The target is the RNA polymerase-binding transcription factor CarD from Clostridiaceae.

Target sequence: MLNIGDQIVYPNQGVGVIHVIEEKEFKGEMQQYYNIHLLNNSLKLMIPFNRLADSNIRLLSNDLDLDTVLHDTKDCILNYEEVTITNCKERIANNTIKVKTGTLKDSVEVYFNLSQVKKQHPLNTSENQMLNTTKKVLIEEISLVKNITRLEATDLLENTLPI

Starting minibinder sequence: NIKSYKIPFAGYLDIGGRTLEVAIEVKKPKDEVVVKAAIEKYGISLESPFNSKDFSDEEELEEALATIRKLVGLARDLLENIVKREQAEAALQ

All structures and outcomes below were computed, and none has been tested in the laboratory.

The first round made the binder mutation S48M, which was predicted to improve binding. Ser48, on the binder's fourth strand, had only grazed the target's Ser42, whereas methionine packed against the target's Leu43. A longer, nonpolar side chain probably reached a hydrophobic surface that serine could not. This variant became the template.

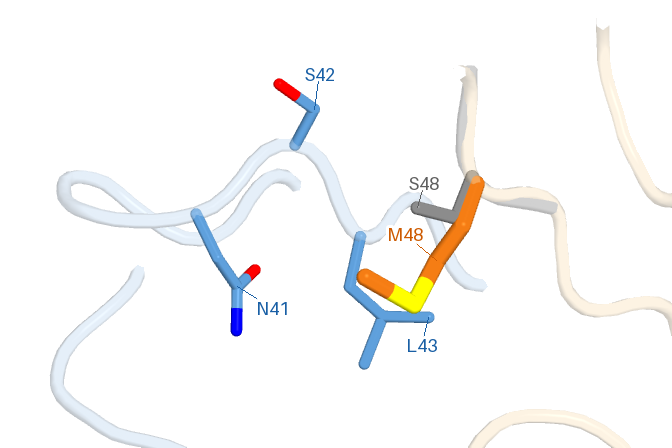
S48M beside the target's Asn41, Ser42 and Leu43, with the old side chain in gray, the new one in orange and target residues in blue. In every panel, a dashed line is a polar contact in that particular model; the discussion ignores those that don't recur across predictions.

Next came K70H, predicted to be neutral. On the binder's helix, histidine hydrogen-bonded to the target's Gln13 just as lysine had, suggesting that this contact did not require lysine's length or full positive charge. The template kept Lys70.

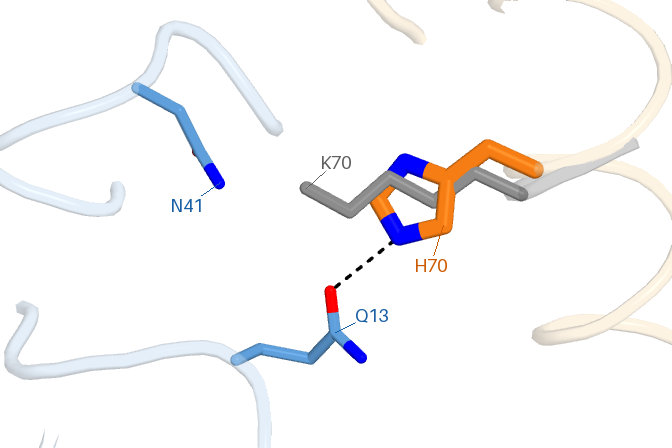
K70H with the target's Gln13 and Asn41.

P49S also left predicted affinity about the same. Pro49, on the fourth strand, had rested against the target's Ser42, and serine made a backbone hydrogen bond to that residue instead. The two contacts seemed of similar worth, and proline stayed.

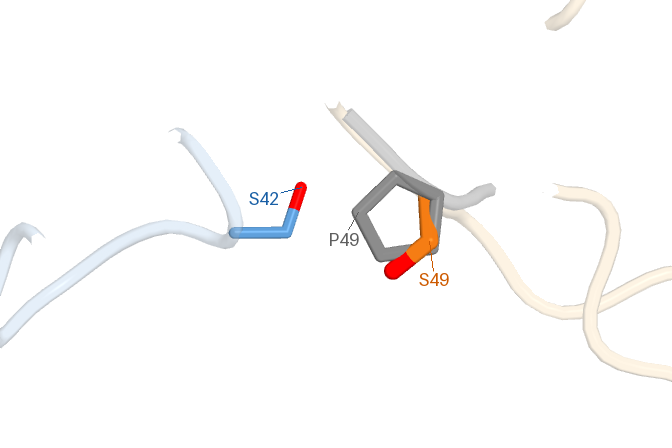
P49S with the target's Ser42.

In the fourth round, E47D+E86Q was predicted to be deleterious. Asp47 preserved the backbone pairing with the target's Lys44, which does not directly involve the side chain. On the helix, uncharged Gln86 gave up a salt bridge to the target's Arg51 and scarcely reached it. That loss was a possible cause, but neither mutation was tested alone, and both were dropped.

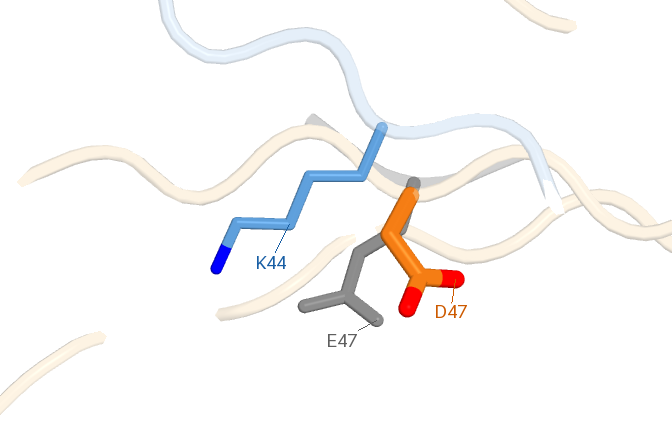
E47D with the target's Lys44.

With G43Y, predicted affinity decreased sharply. Gly43, on the fourth strand, had lain in light contact with the target's Phe26, Tyr33, Met46 and Pro48. The tyrosine variant could not be placed reliably on the target and was discarded. Most likely, a site that accommodated glycine had no room for an aromatic ring.

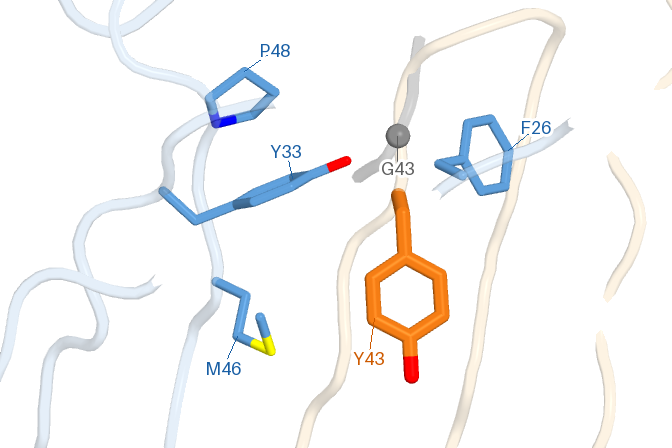
G43Y among the target's Phe26, Tyr33, Met46 and Pro48.

I44E, one position along, was predicted to impair binding severely. Ile44 had packed against the target's Ile47 and Arg51, and with glutamate no dependable bound structure emerged. Although a nearby arginine might seem to invite an acid, the cost of putting a charge into a nonpolar contact probably outweighed any attraction. Ile44 was retained.

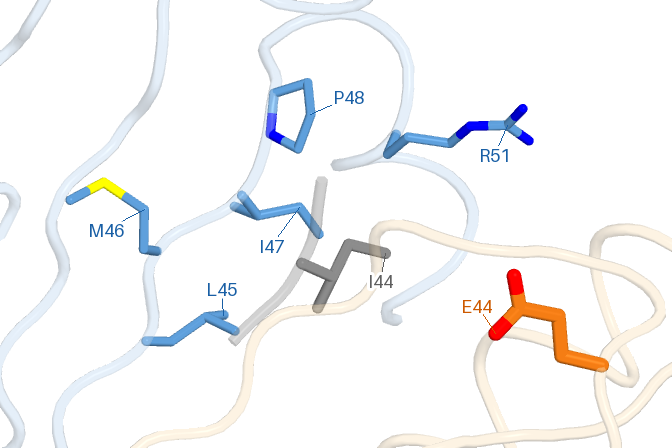
I44E, overlaid on the template's bound structure, with the target's Leu45, Met46, Ile47, Pro48 and Arg51.

Round seven combined D14N+P49N, and predicted affinity increased. Position 14, on the binder's first strand, made no lasting target contact before or after. Asn49 replaced proline's packing with a backbone hydrogen bond to the target's Ser42. Meanwhile, the binder's Leu46 lost contact with the target's Leu43, as did its Leu78 with the target's Asp54. Serine had formed the same kind of hydrogen bond without benefit, so that bond alone did not explain the gain. Both mutations entered the template, and neither could be given sole credit.

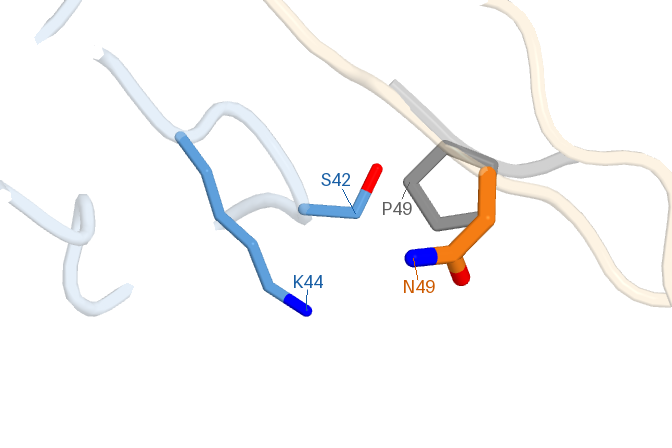
P49N with the target's Ser42 and Lys44.

For E40L+L46D, the prediction was strongly deleterious. Glu40, in a binder loop, had only brushed the target's Phe26, while Leu46 on the fourth strand had packed against the target's Leu45. The double mutant had no convincing binding arrangement and was set aside. A charged aspartate facing leucine was a plausible culprit, though the loop mutation may have contributed.

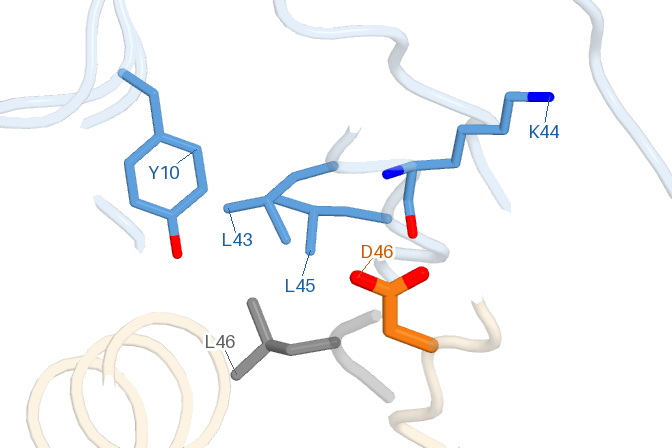
L46D with the target's Tyr10, Leu43, Lys44 and Leu45.

L46W was predicted to be neutral. Tryptophan maintained the packing on the target's Leu45, reached its Leu43 and hydrogen-bonded to its Tyr10, which the binder's Leu74 now touched as well. However, the binder's helix lost the hydrogen bond from Lys70 and packing from Leu74 and Asn81, with the target's Gln13, Leu43 and Asp54 respectively. The large ring apparently fitted, with gains and losses cancelling. Leu46 remained.

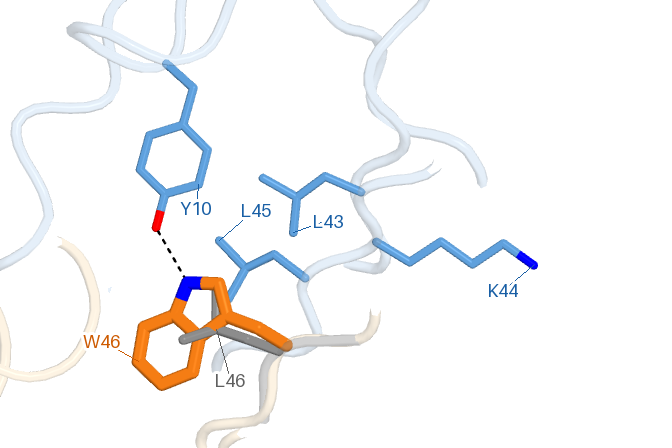
L46W with the target's Tyr10, Leu43, Lys44 and Leu45.

The tenth round introduced K30G, which was predicted to be beneficial. Neither lysine nor glycine at this binder loop position made a persistent contact with the target, and the salt bridge from the binder's Glu86 to the target's Arg51 disappeared. The contacts did not account for the gain, although glycine may have eased the loop's conformation. K30G joined the template.

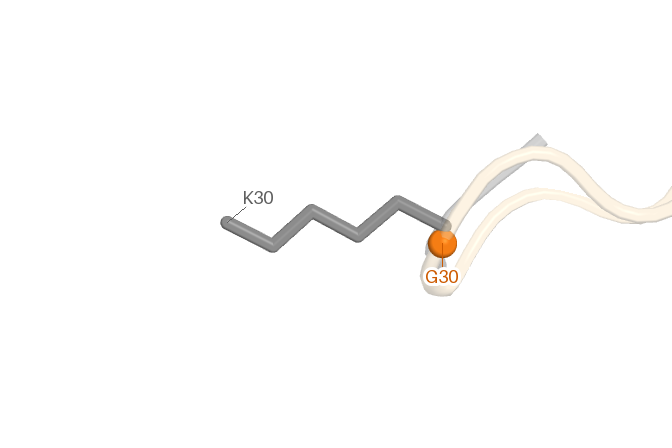
K30G, with no target residue near enough to be shown.

Predicted affinity decreased with L46M+N49V. Met46 still packed on the target's Leu45, and Val49 kept the backbone hydrogen bond to the target's Ser42 while also packing against it. The binder's Glu47 gained packing on the target's Lys44, and the Glu86 salt bridge returned. Against this, the binder lost Lys70's hydrogen bond and a salt bridge that the template made between Glu80 and the target's Lys100. These losses along the helix may have outweighed the additions, and the pair was not kept.

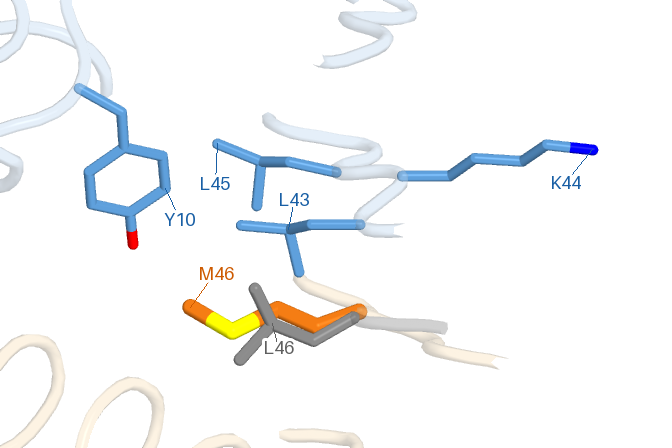
L46M with the target's Tyr10, Leu43, Lys44 and Leu45.

K41D was predicted to impair binding. This binder loop residue hydrogen-bonded to the target's Lys27 through the backbone both before and after, and the new acid formed no salt bridge with it. Elsewhere, the binder's Leu46 regained the target's Leu43 and the Glu86 salt bridge reappeared, but the Glu80 bridge was lost, perhaps reflecting a less favorable seating of the binder. Lys41 stayed.

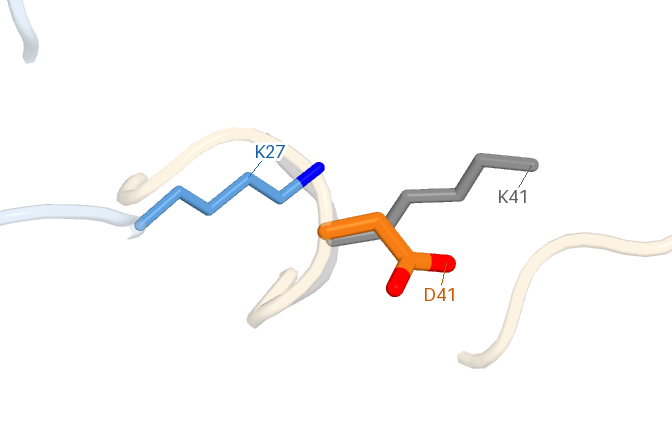
K41D with the target's Lys27.

Round thirteen, G43L+K70E, brought a large decrease in predicted affinity. Leu43 of the binder packed on the target's Phe26 and Pro48 and made a backbone hydrogen bond to its Tyr33, while Glu70 both hydrogen-bonded to and packed on the target's Gln13. The Glu86 salt bridge returned, but the binder lost Lys41's hydrogen bond and the Glu80 bridge. Taken with G43Y, this suggested that bulk at position 43 disturbed the fit even when it added contacts, though the charge reversal at 70 could have shared the blame. Both mutations were rejected.

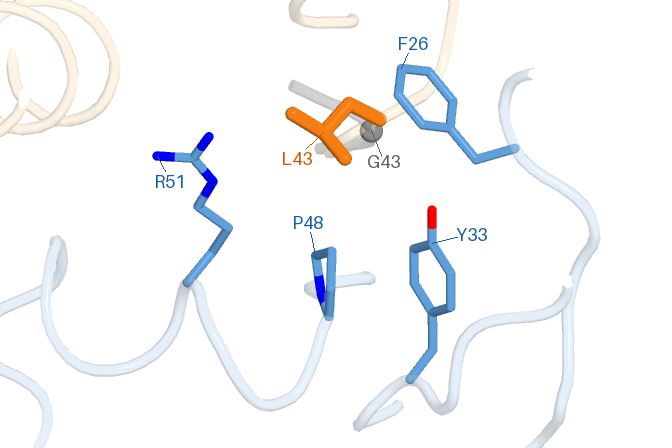
G43L among the target's Phe26, Tyr33, Pro48 and Arg51.

N49D+L78T was predicted to have little net effect. Asp49 kept the backbone hydrogen bond to the target's Ser42 and added a salt bridge to its Lys44. On the helix, the smaller Thr78 packed on the target's Asp54 where leucine had touched Ser55. The binder's Leu46 and Leu74 also reached the target's Tyr10, and its Met48 met the target's Asn41. Losing leucine's nonpolar surface may have offset these additions, and the template was unchanged.

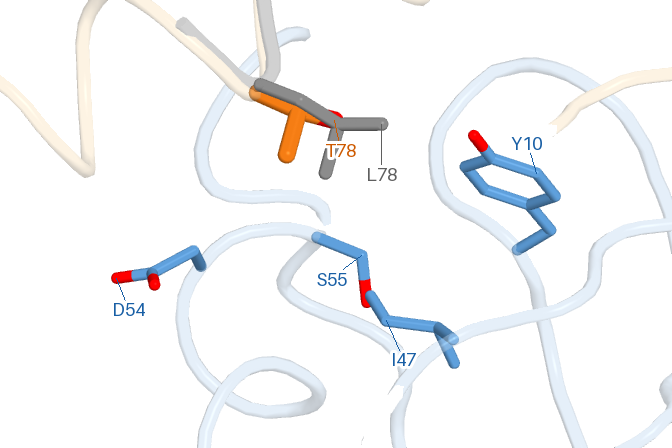
L78T with the target's Tyr10, Ile47, Asp54 and Ser55.

The conservative mutation E40D was predicted to be neutral too. Either acid made only glancing contact with the target's Phe26, so shortening the side chain probably mattered little. The Glu86 salt bridge formed again without evident benefit, and Glu40 was kept.

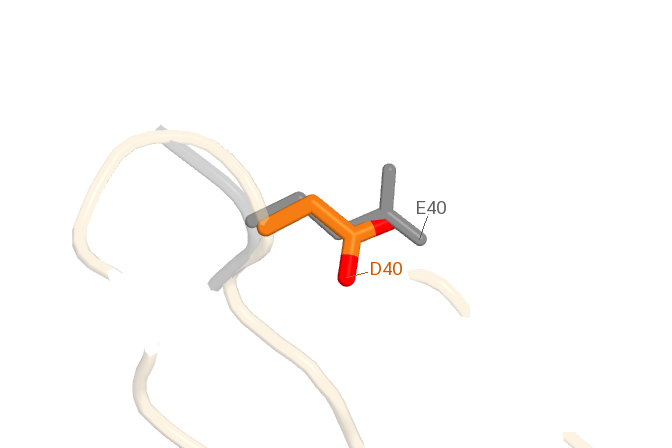
E40D, with no target residue within drawing range.

In round sixteen, N49P+K70N was predicted to be deleterious. Restoring proline, which has no backbone NH, exchanged the hydrogen bond to the target's Ser42 for packing, while Asn70 still hydrogen-bonded to the target's Gln13. The binder's Leu46 and Met48 gained packing on the target's Leu43 and Ser42, respectively. However, Leu74 lost its contact with the target's Leu43, the Glu80 salt bridge broke, and the binder's Lys41 came close to the like-charged Lys27 of the target. The result fitted a preference for asparagine over proline at 49 without isolating it, and neither mutation was adopted.

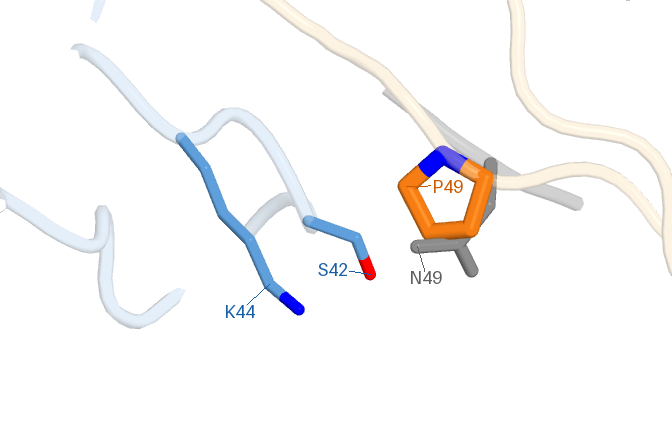
N49P with the target's Ser42 and Lys44.

The best design was therefore the template from round ten, carrying D14N+K30G+S48M+P49N. It was predicted to bind far better than the starting design, with a confidently modelled interface.

Final sequence: NIKSYKIPFAGYLNIGGRTLEVAIEVKKPGDEVVVKAAIEKYGISLEMNFNSKDFSDEEELEEALATIRKLVGLARDLLENIVKREQAEAALQ

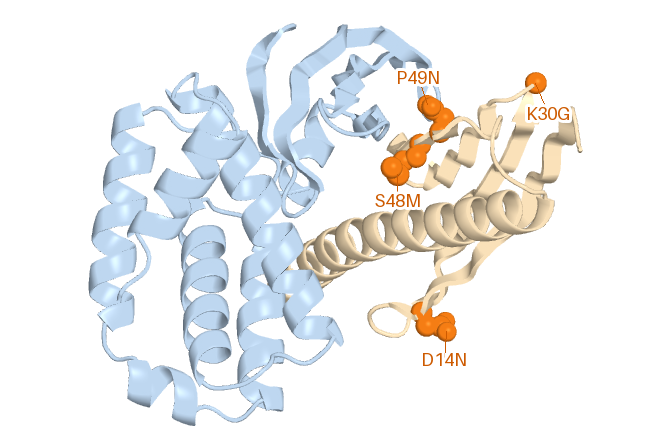
The final complex, with the target in pale blue, the binder in pale orange and the side chains that differ from the start as orange spheres.

Overall, the predictions favored a binder strand that paired with the target's backbone, through Ser45 and Glu47 to the target's Met46 and Lys44. Along that strand they favored glycine at 43, isoleucine at 44 against the target's Ile47 and Arg51, a large hydrophobe at 46 against its Leu45, and methionine at 48 against its Leu43. Asparagine at 49, together with Asn14 and Gly30 away from the interface, completed the preferred set.

On the binder's helix, the modelled interface used a hydrogen-bonding side chain at 70 for the target's Gln13, nonpolar packing from Leu74, Leu78 and Ile82, and Glu80 for the target's Lys100. The binder's Asn81 and Arg85 engaged the target's Asp54, whereas the Glu86 salt bridge appeared dispensable. The predictions argued against bulk at 43, acids at 41, 44 and probably 46, and extra contacts gained at the expense of existing ones.